Editing a minibinder against a BrnT family toxin

The target, a BrnT family toxin from Eggerthellaceae or possibly one domain of it: MRFEYDQAKSKANLEKHGIDFEEGQRLWGDRNYIQFLVRCRGEERHGILARYGGAVWLAVITYRGSRTRIISIRKATAKEVSIYDKANNR

The starting 93-residue minibinder: QEDLGSKPRLSIEVRGNIDDDDPEIWSKLLLAYFAVRESLYEVKEAGKLLKESDSEEARERYEEAVRRFREAVRRIKRRLKRRGFEVDFTVEV

In silico complex, binder last:
């Protein structure tokens, strides 16, 4: 998987949320990550809920050709962690 | 990752703009997505049981699952609309 992102947004994300988009690429190492699709005015966005470093994170992404563009990453709320755990409890 | 090839894919269509950096709207969309998806899986499960056993109990369970799904969608659309977001849910094969 190939990633792209805005460098200034990645730096701001590190300052605000404690993770930049380079490190955030490790979210895709979670074999149990879950994804949901949102469409807005014909544009697709995907939410990614994944575990990394002892925490669950929510990433917002879009696909541009064969590249994955990372838009934002933050820690999941308790409710979102519950969704992650429920989806992966089998 | 769970294999989704044989399961219905669900998406949310949002009318209007979404601020990609707004954590509150993304949290609401995530919660809405999975609440509706849970109801959809209940319909699919009940439909499978009805196909396997064409009984009155299986039919009633299926009809109840469909009612719950419709109510979940209606409730979630109303809640998001009060926040200024008009949405539709689409099921893809």
């Amino acid at each position: 998987m190939r990633f792209e992102y805005d460098q200034a947004k990645s730096k701001a994300n590190l300052e605000k949320h404690g993770i930049d988009f380079e490190e955030g690429q490790r979210l895709w190492g979670d074999r149990n990550y879950i994804q949901f699709l949102v469409r807005c005015r014909g544009e697709e966005r995907h939410g990614i809920l994944a575990r990394y470093g002892g925490a669950v994170w929510l990433a917002v992404i879009t696909y541009r050709g064969s590249r994955t563009r990372i838009i934002s990453i933050r820690k999941a709320t308790a409710k979102e962690v519950s969704i992650y755990d429920k989806a992966n409890n089998r | 990752q769970e294999d989704l090839g044989s399961k219905p894919r669900l998406s949310i269509e949002v009318r209007g703009n979404i601020d990609d950096d707004d954590p509150e709207i993304w949290s609401k969309l995530l919660l809405a997505y999975f609440a509706v998806r849970e109801s959809l899986y209940e319909v699919k499960e009940a439909g499978k049981l009805l196909k396997e056993s064409d009984s009155e109990e299986a039919r009633e369970r299926y009809e109840e699952a469909v009612r719950r799904f419709r109510e979940a969608v209606r409730r979630i659309k109303r809640r998001l609309k009060r926040r200024g977001f008009e949405v539709d849910f689409t099921v893809e094969v």

The binder's first strand pairs with the backbone of target L37 and R39, and the following loop reaches target R41 and R45. Its second helix covers a hydrophobic patch around target F36, V38, L49 and V60, beside the target helix bearing E80 and I83. All structures here are modeled, so read every effect on binding as a prediction rather than a measurement. Each design is built on, and compared with, the best so far, called the incumbent. Edits always refer to the binder.

The first design combines L10→N, L29→M and E92→S. L10 grazes target L37, helical L29 rests against target V38, and E92, in the second strand, forms a salt bridge with target R39. The predicted effect is negative. N10 and M29 keep similar contacts, but S92 has no stable partner and binder L31 leaves target K79. The lost charge pair is a plausible cause, though no edit is isolated.

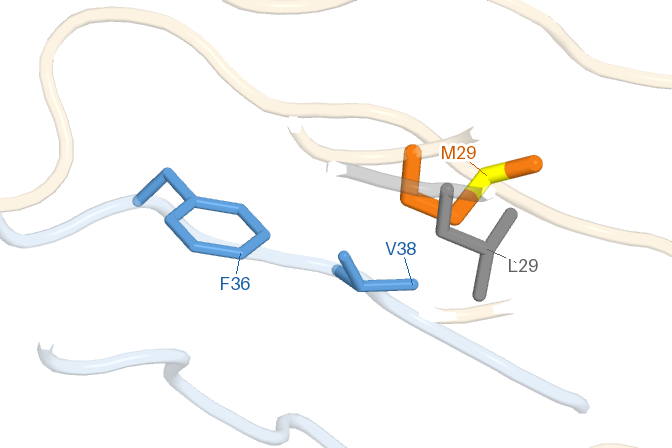
L29→M beside target F36 and V38, with the old side chain gray, the new one orange and target residues blue. Dashes in these pictures mark polar contacts in a single prediction; a bond that most other predictions lack is treated as absent in the text.

Next come I12→M and T90→D, one in each interface strand. I12 makes backbone hydrogen bonds with target L37 and R39, while T90 has no lasting contact. Predicted affinity falls. M12 keeps only the R39 pairing, and D90 finds no partner. Binder V14 gains contact with target V38, but binder D20 stops packing against target R45. Methionine favors strands less than β-branched isoleucine does, which may contribute.

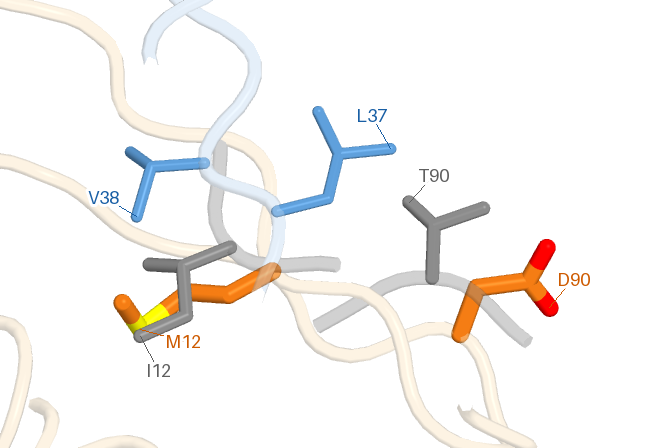
I12→M and T90→D with target L37 and V38.

N17→D changes a loop residue that hydrogen-bonds to target R41, and the accompanying E42→D shortens a helix residue with no steady partner. The pair is predicted to be neutral, so the incumbent stays. D17 lies against target R41 and forms a salt bridge with it, and binder D20 reaches target V60. An exposed charge pair may offer little more than the hydrogen bond it replaces.

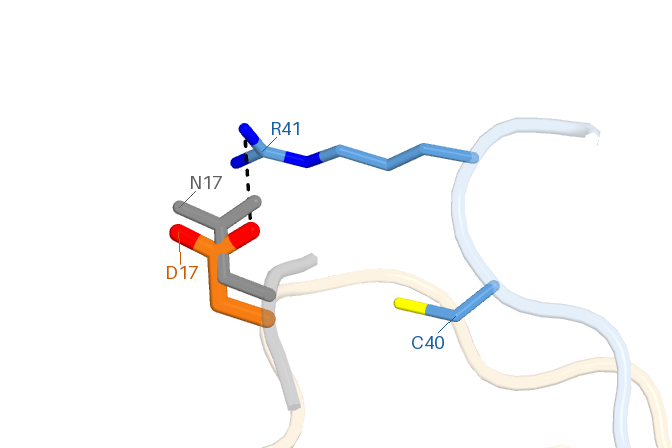
N17→D beside target C40 and R41.

E42→D is then made alone, at that same noncontacting position. Predicted affinity is essentially unchanged. D42 also stays clear of the target, suggesting that it was not masking an effect of N17→D.

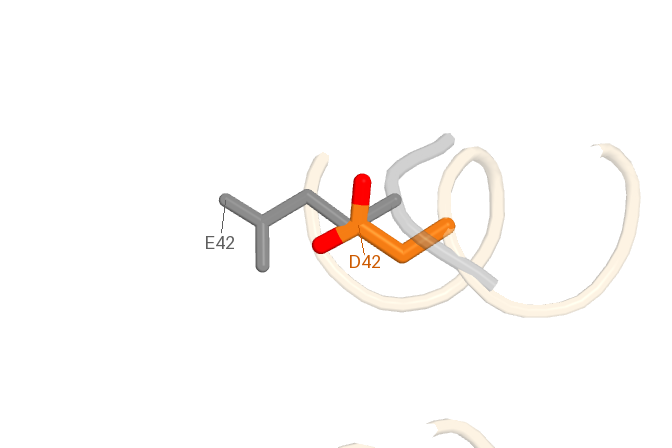
E42→D, with no target residue near enough to draw.

Another design joins E2→W, S11→I and I12→M. E2, in the first helix, has no stable contact, S11 touches target L37, and I12 pairs with the target strand. These edits are predicted to be deleterious. W2 reaches target A87, I11 adds target R39, and M12 retains the backbone pairing. Binder E13 gains a salt bridge to target R39, while target V38 gains binder V14 and loses binder L29. The contacts do not readily explain the decline, although both designs containing M12 fare worse.

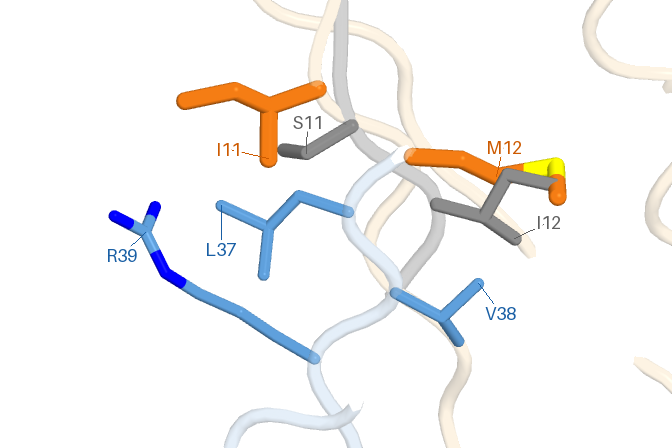
I12→M and S11→I with target L37, V38 and R39.

I12→D, N17→S and L29→Y alter, respectively, the strand-pairing isoleucine, the partner of target R41 and the leucine against target V38. Predicted affinity falls sharply. No reliable bound arrangement emerges, so new contacts cannot be assigned. Aspartate is a poor strand former and tyrosine could crowd the leucine's site, but either explanation is conjecture.

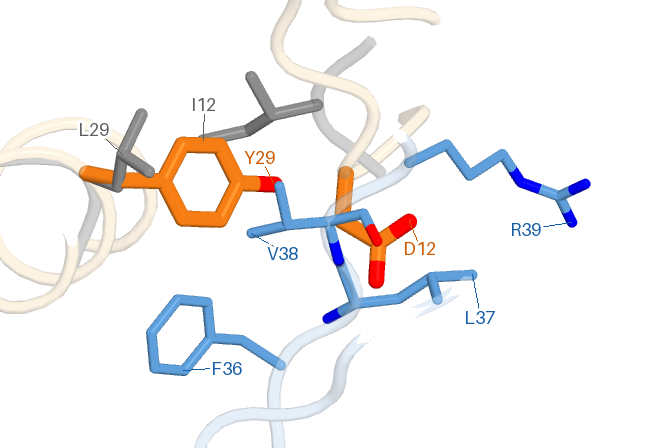
I12→D and L29→Y, superimposed on the incumbent's pose, with target F36, L37, V38 and R39.

S11→A removes a hydroxyl from the strand residue lying against target L37. The predicted effect is positive, and this design becomes the incumbent. A11 keeps the contact, and binder E13 gains a salt bridge with target R39. A small nonpolar side chain probably suits the neighboring leucine better than a polar one.

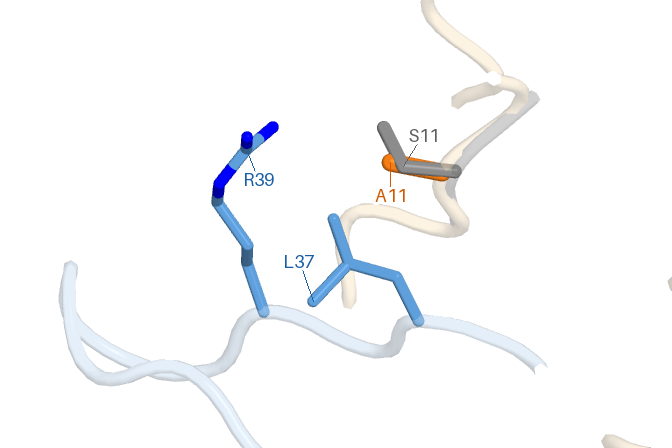
S11→A beside target L37 and R39.

With A11 in place, Y33→Q replaces a helix residue that leans on target F36. The edit is predicted to be deleterious. Q33 still touches F36, but binder L30 and F34 lose target L49 and I34, respectively, and binder E13 loses its salt bridge. New packing appears at target V60 and K86. The aromatic ring may help seat the helix on the hydrophobic patch.

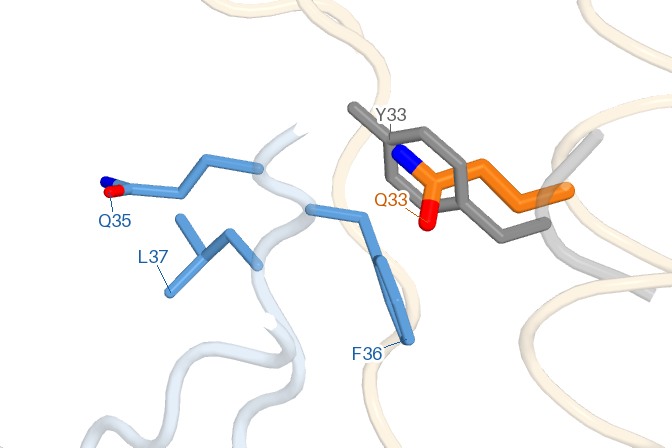
Y33→Q with target Q35, F36 and L37.

W26→E changes the helix tryptophan that spans target F36, V38, R45 and V60. The predicted effect is strongly negative. E26 retains only V60, and binder L29 loses target V38. Glutamate probably cannot fill the space left by the broad indole ring, and its charge is costly to bury, even near an arginine.

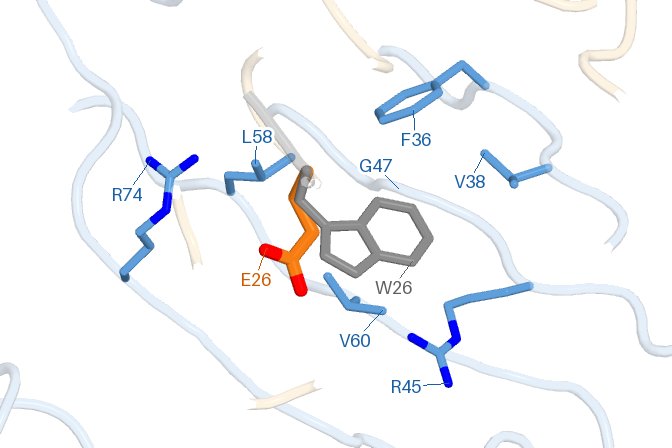
W26→E among target F36, V38, R45 and V60.

The next design carries E2→Y, E13→W and W26→Y. In the incumbent, E2 brushes target Q35, E13 pairs with the charge of target R39, and W26 covers the hydrophobic patch. Predicted affinity falls steeply. Y2 only skims target A87, W13 touches target R39 without a salt bridge, and Y26 keeps just target V60. Binder I12 gains target V38, while binder E38 loses its bridge to target K86. Tyrosine sheds the same contacts as glutamate, suggesting that a smaller ring is insufficient, although the other edits may contribute.

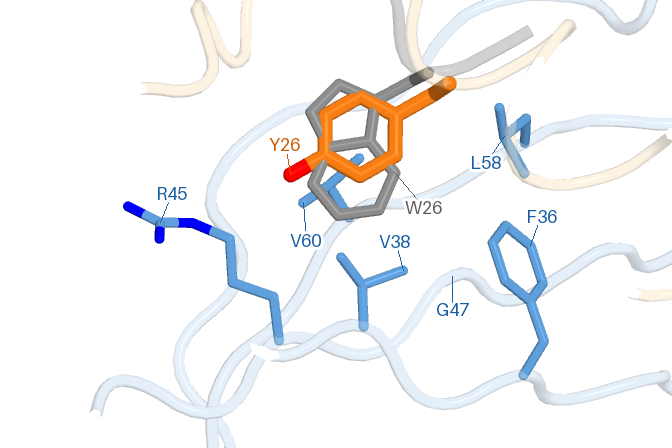
W26→Y among target F36, V38, R45 and V60.

L30→I moves the branch point of a helix side chain touching target F36, L49 and E80. This is predicted to be deleterious. I30 keeps target F36 and E80 but trades L49 for L58. Since size and hydrophobicity hardly change, shape is the likely issue: branching next to the backbone alters reach and suits a helix less well.

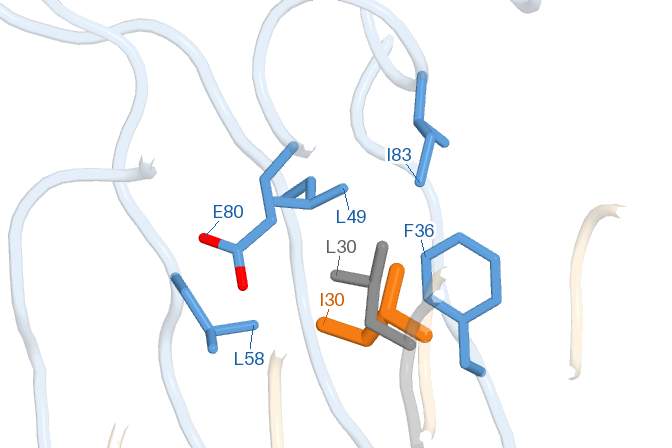
L30→I with target F36, L49, L58 and E80.

E13→N, L30→Y and L31→M come together. E13 bridges to target R39, L30 meets target F36, L49 and E80, and L31 lies against target K79 and I83. The combination is predicted to be strongly deleterious. N13 scarcely reaches R39, Y30 exchanges target E80 for I34, and M31 keeps its partners. Binder F34 loses target I34 and F36, and binder D21 loses its bridge to target K9. Tyrosine may disturb neighboring packing or bury its hydroxyl unfavorably, but its share is uncertain.

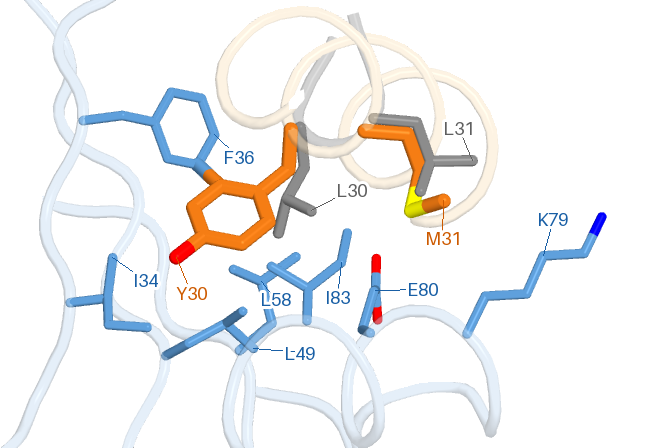
L30→Y and L31→M with target I34, F36, L49, K79 and I83.

R9→Y and A11→V in the strand accompany L30→F in the helix. R9 lightly touches target L37 and H46, A11 meets target L37, and L30 sits against target F36, L49 and E80. The predicted effect is neutral, and none is kept. Y9 has no stable contact, V11 adds target R39, and F30 keeps leucine's partners while adding target I83. Binder F34 shifts from target I34 and F36 to A87, and the bridge to target K86 disappears. Position 30 seems to tolerate a nonpolar ring, though gains and losses may cancel.

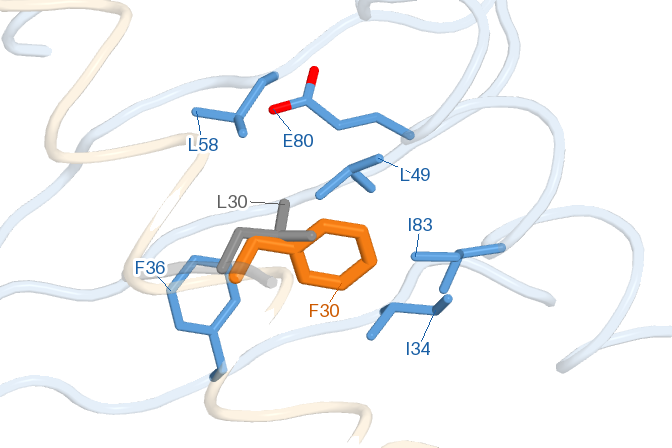
L30→F with target F36, L49, E80 and I83.

P23→V alters a proline early in the second helix that both packs against target R74 and hydrogen-bonds to it through the backbone. Predicted affinity holds about level, leaving the incumbent in place. V23 keeps the packing without the hydrogen bond, and the binder loop loses packing at target R45 and its bridge to target K9. These contacts may contribute little, or valine may compensate in some unseen way.

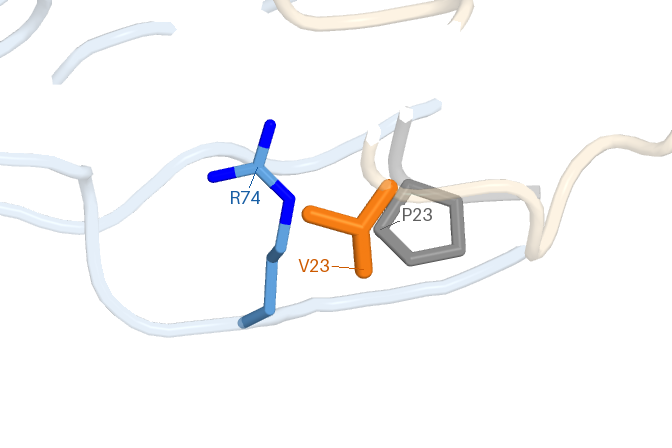
P23→V beside target R74.

E13→N is now paired with L31→I. E13 forms the salt bridge with target R39, and L31 contacts target K79 and I83. Predicted affinity rises, and both edits join A11 in the incumbent. N13 makes only glancing contact with R39, I31 keeps both partners, and binder I12 now packs against target V38. Subtly better hydrophobic packing could be responsible, though neither edit can be credited alone. The E13 bridge appears dispensable, making it a doubtful explanation for the earlier S11→A gain.

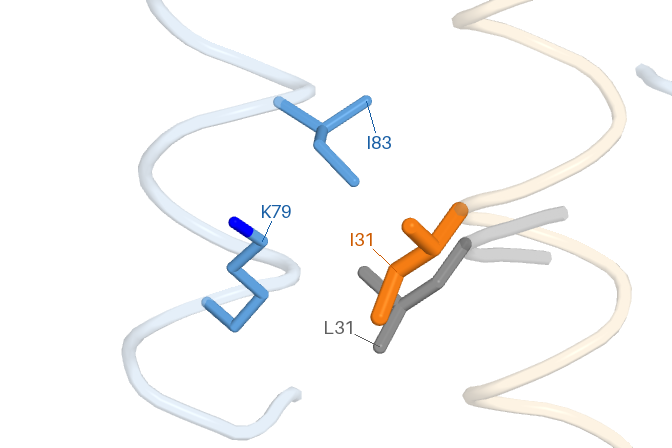
L31→I beside target K79 and I83.

G16→E and N17→D in the loop are combined with Y41→L in the helix. G16 grazes target C40 and R41, N17 hydrogen-bonds to that arginine, and binder Y41 has no steady partner. The set is predicted to be beneficial and is carried forward. E16 brushes target C40, D17 forms a salt bridge with target R41, and L41 remains unengaged, while binder E38 loses a bridge to target R90. A more acidic loop may suit this arginine-rich surface, but N17→D appeared neutral earlier, so the contacts leave the cause unsettled.

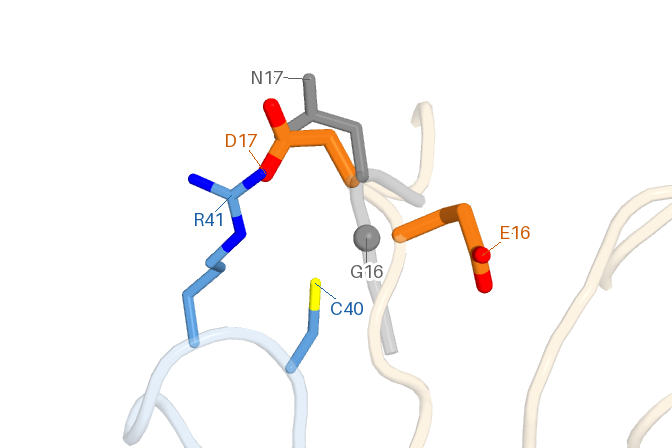
N17→D and G16→E beside target C40 and R41.

This design is the best overall. It carries S11→A, E13→N, G16→E, N17→D, L31→I and Y41→L, with a confidently modeled interface and a large predicted improvement over the start.

Its sequence: QEDLGSKPRLAINVREDIDDDDPEIWSKLLIAYFAVRESLLEVKEAGKLLKESDSEEARERYEEAVRRFREAVRRIKRRLKRRGFEVDFTVEV

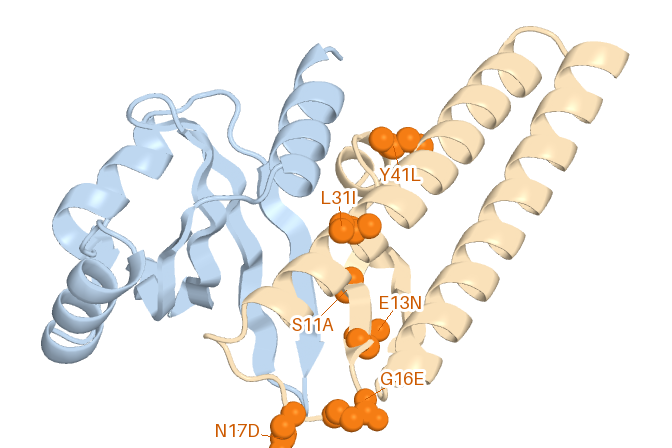
The final complex, with the target pale blue, the binder pale orange and side chains that differ from the start as orange spheres.

For this target, the predictions favor a hydrophobic helix anchored by tryptophan at binder position 26, over target F36, V38, R45 and V60. They favor leucine at 30, with phenylalanine apparently tolerated, and tyrosine over glutamine at 33. Binder L29, I31 and F34 complete that face. Alongside it, binder I12 and V14 pair with the target's strand backbone, and alanine is preferred to serine at 11. Acidic binder residues D17, D20, E38 and E92 meet target R41, R45, K86 and R39, respectively, although an extra salt bridge does not reliably raise predicted affinity.

The predictions argue most directly against glutamate at binder position 26, isoleucine at 30 and glutamine at 33. Combined edits also suggest avoiding tyrosine at 26 or 30, replacements for I12 or L29, and loss of the charge at 92.